Binder design against 4a-hydroxytetrahydrobiopterin dehydratase

Target sequence: MANAERVYSDEEIQQRLVGPLQHWYLEEGWLRRKYRTEGWKGTLMVVNAVGHLAEAAWHHPDLTVSYAFVTVKLKTHSAKGITDKDFALASKIESFIQWQPATEGGPLEGTPTDDQRFRYIKYDKPKDPGSD

Starting minibinder: GFSYPPLTIKKEGGYLNIIFSSEIESLEDLKERVKDSFKDLEVKLDADEVAKLAWKEYEKDPKKDVYSYTVKVN

Co-folded model of the target and the binder:
């Protein structure tokens, strides 16, 4: 019986790693993201956030956890590849972890990152678009 | 946190904690995942040997949902 879940090719995956997913990468069959933090407190916040989202999605990544980083690794094991489940969860994780209300112009001021005492996540900068 | 991800490897305080769920299909699957996670970690442990020792926790009681093995990192 054919597996109903669509498995994407490496080329298709690379084409989808844009915009919000620009910091995710495909390596050795895993869809990967490393979140760097300012230390153990931020690291545990990332672990707990990913854990919550994974449980709600009923799709669970592998995690590598050190003092100041978490590497999230996604694969659909039953399909032996990367499917829409992996992209859907990656998108939710990225929007949650990288949410920076200070950049939105709304009522939430965001973490006062100019003060070292309050930093917890090392946010990634957007990659430059093409030079055209 | 979360319930049972397939593999979580934590490095803290000179120790390495290997946590894996019953969703891991075989020792070879665990070996591959441990070896891959070691790429991010600065440890001098043999990933295959660590995976074998962690797998012994499964062999002791195959009915559990999650297994944990801790080893000192030099």
């Amino acid at each position: 019986m054919a597996n109903a879940e669509r498995v994407y090719s490496d080329e298709e995956i690379q084409q989808r790693l844009v915009g919000p997913l620009q910091h995710w990468y495909l390596e050795e069959g895993w869809l990967r993201r490393k979140y760097r933090t300012e230390g153990w407190k931020g690291t545990l916040m990332v672990v707990n956030a990913v854990g919550h989202l994974a449980e709600a999605a009923w799709h669970h990544p592998d995690l590598t956890v050190s003092y100041a980083f978490v590497t999230v690794k996604l694969k659909t094991h039953s399909a032996k590849g990367i499917t829409d489940k992996d992209f859907a969860l990656a998108s939710k994780i990225e929007s949650f972890i990288q949410w920076q209300p200070a950049t939105e112009g709304g009522p939430l001021e965001g973490t006062p990152t100019d003060d070292q005492r309050f930093r917890y996540i090392k946010y990634d900068k957007p990659k430059d678009p093409g030079s055209d | 946190g979360f319930s049972y991800p397939p593999l979580t490897i934590k490095k803290e305080g000179g120790y390495l904690n290997i946590i894996f769920s019953s969703e891991i299909e075989s020792l070879e699957d665990l070996k591959e995942r441990v070896k891959d996670s070691f790429k991010d970690l600065e440890v001098k442990l043999d990933a295959d040997e660590v995976a074998k020792l962690a797998w012994k926790e499964y062999e002791k009681d195959p009915k559990k949902d999650v297994y944990s093995y801790t080893v000192k990192v030099n």

All structures and outcomes here were computed rather than measured, with each effect judged by comparing predicted interfaces.

1. The Arg33Lys, Asp40Pro variant was predicted to perform far worse against the target than the starting baseline. In the binder's first helix, Arg33 had formed a salt bridge with target Asp62 and a hydrogen bond to His77. Binder Asp40 had paired with target Lys34, hydrogen-bonded to Thr71 and rested against Thr64 and Phe69. The variant could not be placed reliably. Lysine has less reach than arginine, and proline removes the charge and can distort a helix, so either mutation could have been responsible.

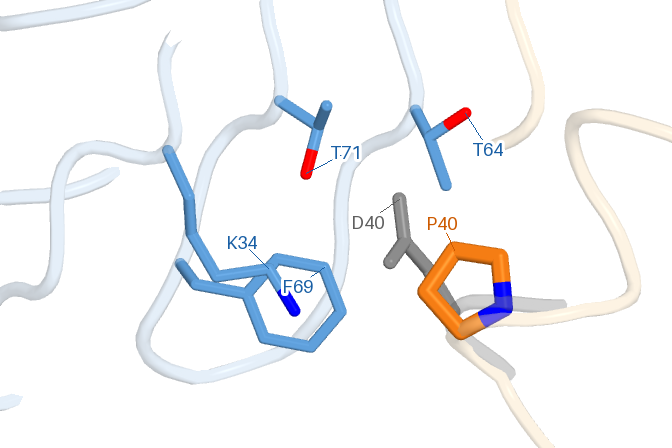
Asp40Pro overlaid on the baseline pose, with the old side chain gray, the new one orange, and target Lys34, Thr64, Phe69 and Thr71 blue. Each close-up shows one of several predicted models, with close polar atoms joined by dashes; some don't hold up in repeat predictions, and the text doesn't count them.

2. The model suggested that Leu7His left affinity far lower than before. Leu7, on the binder's first strand, had made backbone hydrogen bonds to target Asp62 and Leu63, and the mutant had no dependable binding mode. Histidine could in principle make the same bonds, so those contacts did not explain the loss.

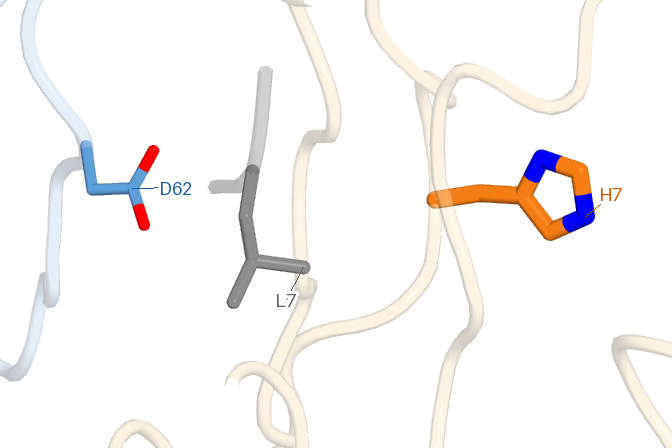
Leu7His overlaid on the baseline pose beside target Asp62.

3. Asp36Met was flagged for a possible large loss of predicted affinity. Asp36, in the binder helix, had formed salt bridges with target Arg32 and Lys73 while lying near the like-charged Glu28. With methionine, the binder's placement became uncertain. The two attractions apparently mattered more than relief from the repulsion.

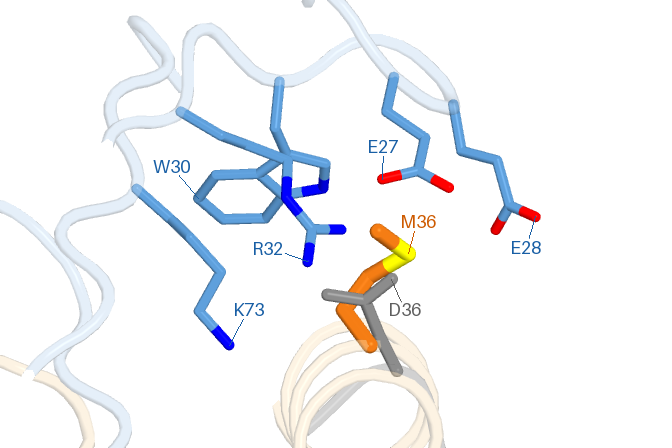
Asp36Met among target Glu27, Glu28, Trp30, Arg32 and Lys73.

4. The Leu7Arg, Glu25Leu mutant honestly looked like a long step backward in the prediction. No convincing complex remained to show binder residue 7 bonding to target Asp62 and Leu63. Glu25, in a binder loop, had made no consistent contact with the target. Together with round 2, this cast suspicion on a polar side chain at position 7, although Leu7Arg was not tested alone.

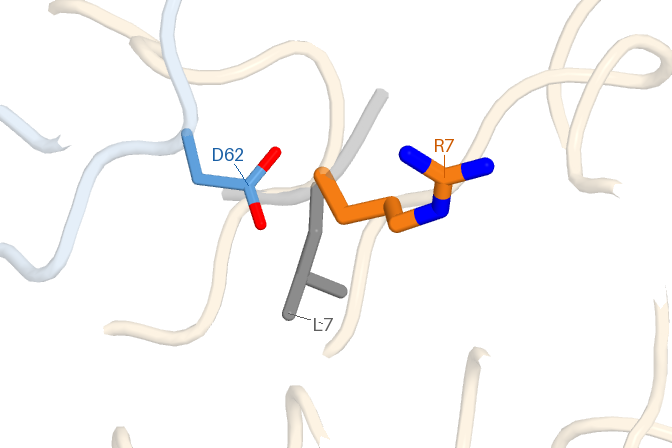
Leu7Arg superimposed on the baseline pose near target Asp62.

5. With Phe2Met and Asp29Glu present, the binder's hold was expected to stay about the same. Phe2, in the binder's N-terminal loop, had lain against target Gly51, whereas methionine only grazed target Glu55. In the binder helix, Glu29 just reached target His77, where aspartate had lacked a steady partner. Both positions seemed peripheral, and the baseline was kept.

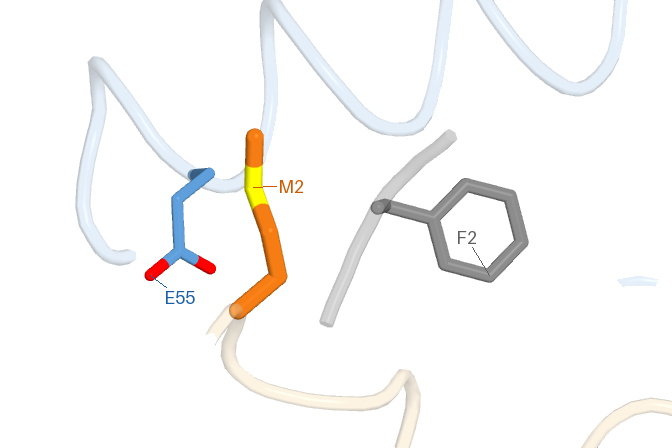
Phe2Met near target Glu55, with the old binder overlaid on the new pose.

6. Against the target, the Glu12Tyr, Arg33Val variant performed far worse than the baseline in the model. Binder Glu12 had rested on target Trp40, and binder Arg33 had engaged target Asp62 and His77. The variant found no trustworthy pose. Valine cannot form a salt bridge and suits helices poorly, which offered a plausible cause without clearing the tyrosine.

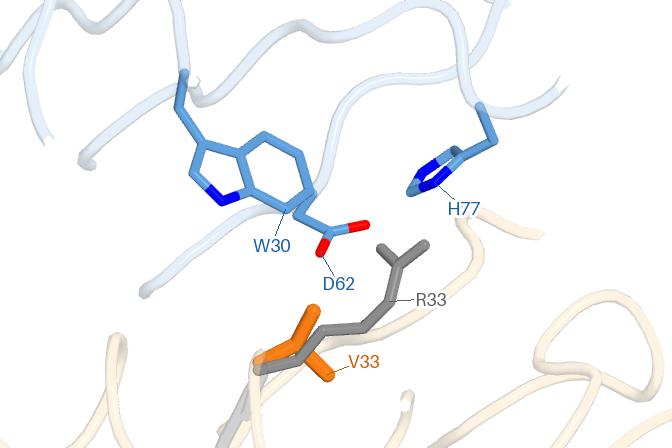
Arg33Val with target Trp30, Asp62 and His77.

7. Ser3Lys with Arg33Leu left modelled affinity much lower than before. Binder Ser3 had hydrogen-bonded to target Glu55, but the new complex was too uncertain to read. Leucine suits a helix yet cannot replace arginine's pairing with target Asp62. Every variant lacking binder Arg33 had fared badly, suggesting a need for arginine, though each carried a second mutation.

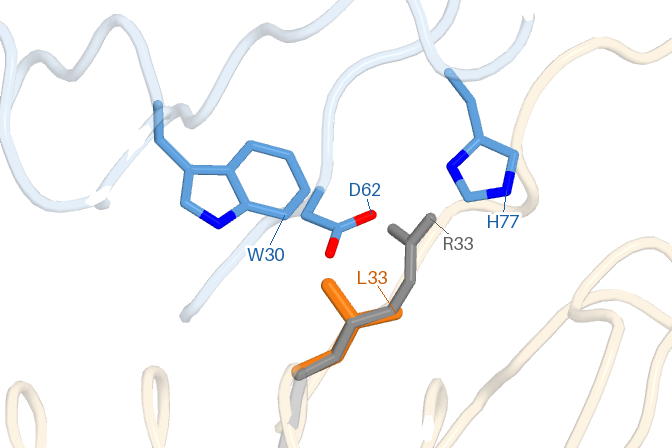
Arg33Leu overlaid on the baseline pose with target Trp30, Asp62 and His77.

8. The flag on Lys39Ile with Asp40Gln was a possible steep drop in computed affinity. Binder Lys39 and Asp40 had formed salt bridges with target Glu28 and Lys34, respectively. Both replacements were neutral, and the binder no longer docked convincingly. Lost charge pairing was the likely reason, with the share of each mutation unknown.

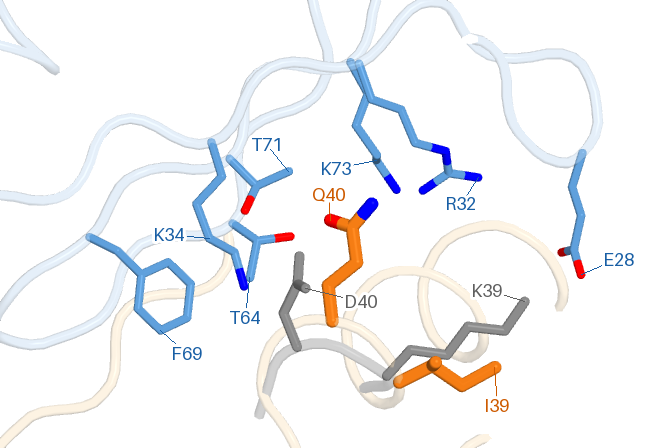
Lys39Ile and Asp40Gln overlaid on the baseline pose near target residues including Glu28, Lys34, Phe69 and Thr71.

9. The Phe2Lys, Leu7Ile mutant looked like a wash in the model, and neither mutation was carried forward. Binder residue 2 gave up target Gly51 for glancing contact with target Thr76, His77 and Ser78. Binder Ile7 preserved the backbone bonds to target Asp62 and Leu63, consistent with position 7 accepting another aliphatic side chain.

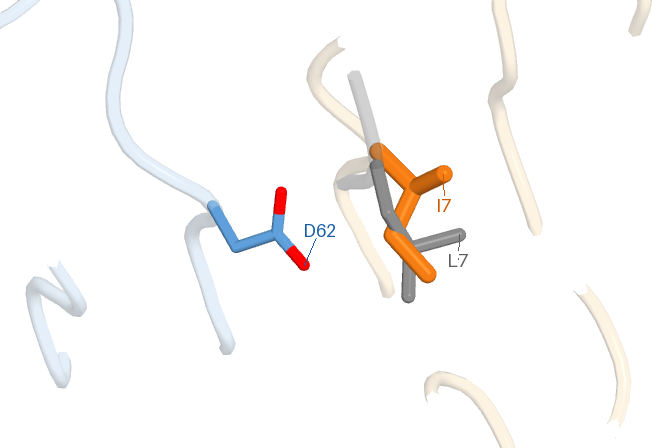
Leu7Ile beside target Asp62.

10. With Ile9Gln and Asp36Tyr in place, the binder's hold was predicted to loosen sharply. Binder Ile9 had paired backbone to backbone with target Leu63 and Val65, and the variant had no reliable placement. Tyrosine removed the charge that attracted target Arg32 and Lys73, echoing round 3, though a polar glutamine in the strand may also have cost something.

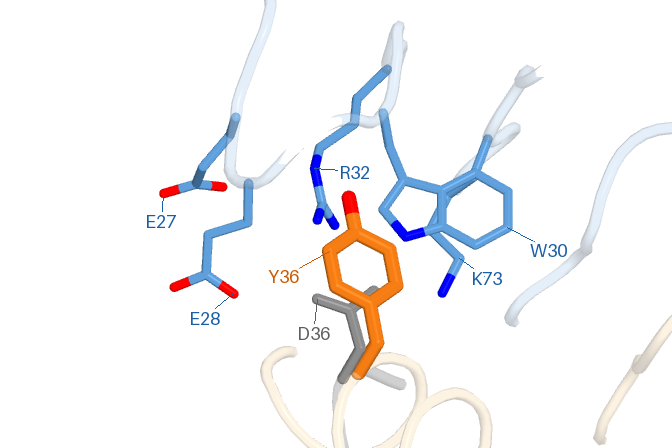
Asp36Tyr overlaid on the baseline pose among target Glu27, Glu28, Trp30, Arg32 and Lys73.

11. The Ser3Pro, Thr8Leu variant was predicted to perform far better against the target and became the baseline. In the binder loop, Pro3 traded serine's hydrogen bond to target Glu55 for packing against target Trp58. On the binder strand, Thr8 had only brushed target Leu63 and Val65, while leucine settled against both. Better coverage of hydrophobic surface probably explained the gain, but this round did not separate the mutations.

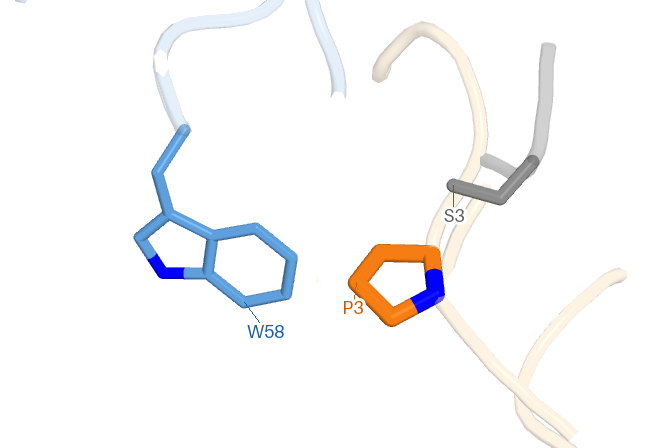
Ser3Pro near target Trp58, with the old binder overlaid on the new pose.

12. The model suggested that Leu8Phe with Ile9Val lowered affinity. Binder Phe8 still met target Leu63 and Val65 and also reached Val47. Binder Val9 kept the backbone pairing, and binder Leu41 gained contact with target Ser66 and Phe69. These added contacts did not explain the decline. An awkward fit of the ring or poorer packing by the smaller valine was possible.

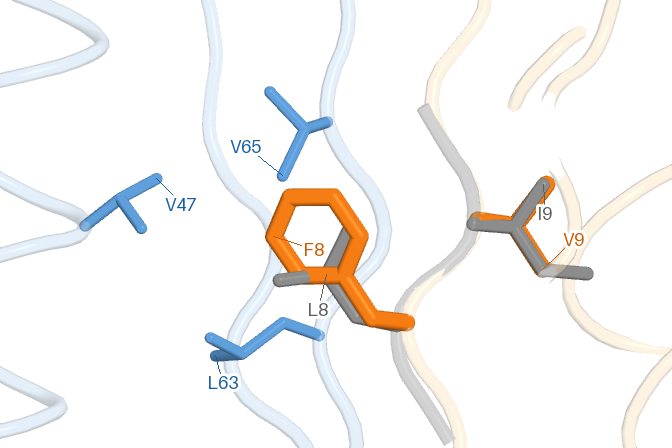
Leu8Phe and Ile9Val with target Val47, Leu63 and Val65.

13. The reversion Leu8Thr drew a flag for a possible large loss of modelled affinity. Binder Thr8 retained packing with target Leu63 but not Val65. This single mutation showed that leucine mattered in the round 11 design, presumably because its longer, nonpolar side chain covered that patch better.

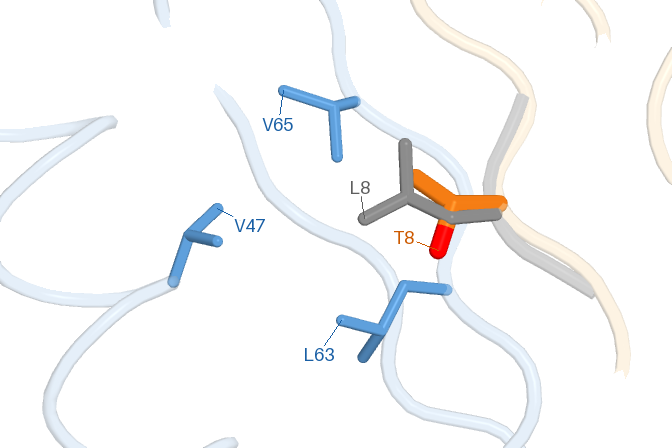
Leu8Thr with target Val47, Leu63 and Val65.

14. Frankly, the Pro6Gly, Leu8Thr mutant looked like a step backward in the prediction. Binder Thr8 again lost target Val65. Binder Pro6 had leaned on target His60, whereas glycine only skimmed His60, Pro61 and Asp62, and binder Pro5 took up the histidine contact. The decline was milder than with Leu8Thr alone.

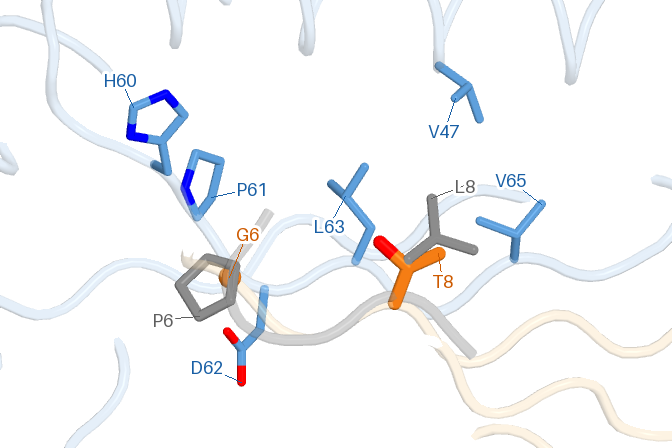
Pro6Gly and Leu8Thr with target Val47, His60, Pro61, Asp62, Leu63 and Val65.

15. With Pro6Gly alone, the binder's hold was predicted to tighten, and this design became the baseline. Glycine made only light contact with target His60, Pro61 and Asp62, but binder Tyr4 now lay against target His60 and binder Leu7 against target Asp62. Removing the rigid proline may have let the neighboring residues settle closer to the target.

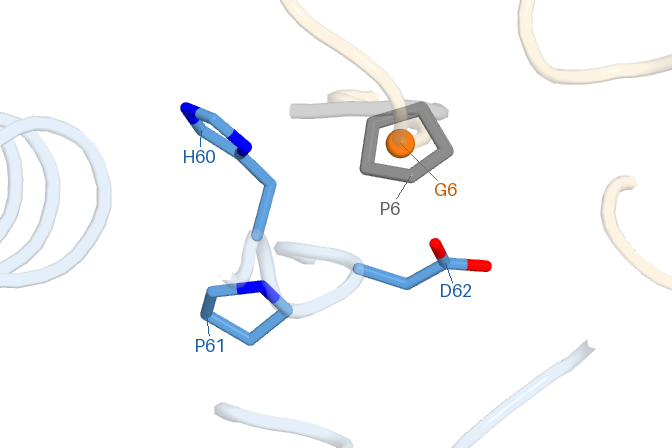
Pro6Gly beside target His60, Pro61 and Asp62.

16. The Tyr4Lys, Lys10Leu variant outperformed the baseline in the model and replaced it. Binder Lys4 kept the contact with target His60, and binder Leu10 kept those with target Trp40 and Val65. Binder Pro3 gained packing against target Val47 and Gly51, while binder Leu8 lost target Val65. Leucine probably suited its nonpolar neighbors better than lysine had, and Lys4 may have complemented nearby target Glu55, but neither mutation was isolated.

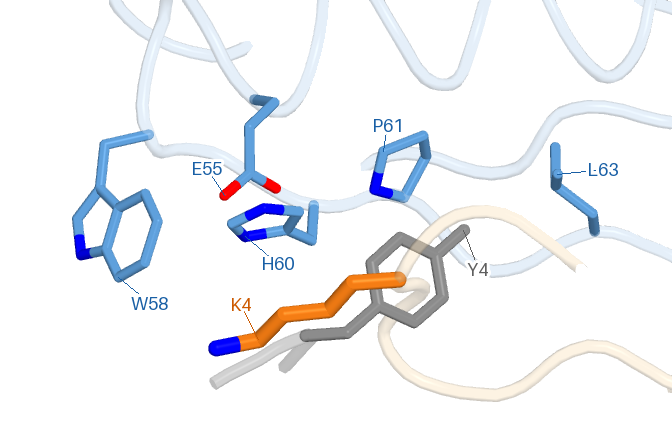
Tyr4Lys with target Glu55, Trp58, His60, Pro61 and Leu63.

17. According to the model, Leu7Tyr with Glu12Tyr left affinity far lower than before. Binder Tyr7 stayed paired with target Leu63 but lay against target Asp62 without the former hydrogen bond. Binder Tyr12 still met target Trp40, and binder Ile9 gained target Thr64. However, binder Lys4 and Arg33 lost their packing against target His60 and Trp30, respectively, and binder Gly6 lost a backbone hydrogen bond with target Pro61. One or both rings may have shifted the strand.

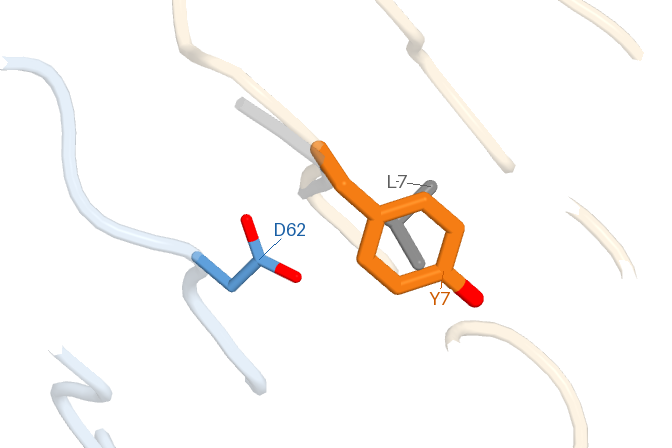
Leu7Tyr beside target Asp62.

The best design came from round 16. It carried Ser3Pro, Tyr4Lys, Pro6Gly, Thr8Leu and Lys10Leu, had a confidently modelled interface, and was predicted to bind far better than the start.

Final sequence: GFPKPGLLILKEGGYLNIIFSSEIESLEDLKERVKDSFKDLEVKLDADEVAKLAWKEYEKDPKKDVYSYTVKVN

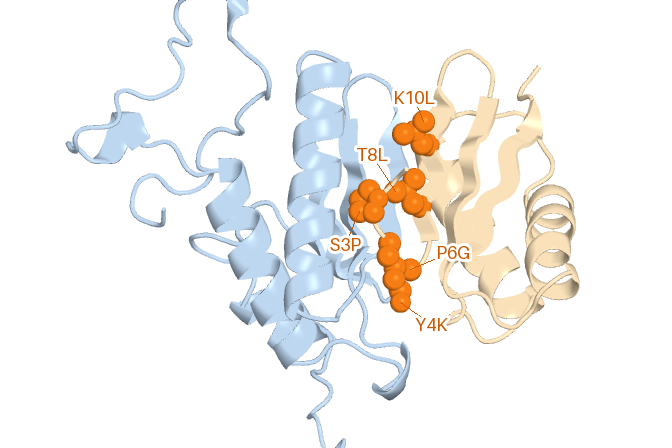
The final complex, with the target pale blue, the binder pale orange and side chains that differ from the start shown as orange spheres.

The predictions favored a binder whose residues 6, 7, 9 and 11 made backbone hydrogen bonds along target Pro61 to Val65. Aliphatic side chains suited this strand: leucine or isoleucine at 7, the original isoleucine at 9, and leucines at 8 and 10 facing target Leu63, Val65 and Trp40. Leu8 and a flexible Gly6 had the clearest support, while Pro3, Lys4 and Leu10 arrived in paired mutations.

On the binder helix, the predictions favored keeping Arg33, Asp36, Lys39 and Asp40 opposite target Asp62, Arg32/Lys73, Glu28 and Lys34, respectively, although only Asp36 was tested alone. Binder positions 2 and 29 tolerated the mutations tried. The model disfavored neutralizing those helix charges, placing polar or aromatic residues at 7, and returning to threonine at 8. Variants containing Phe8, Val9, Gln9 or Tyr12 also fell behind, always alongside another mutation.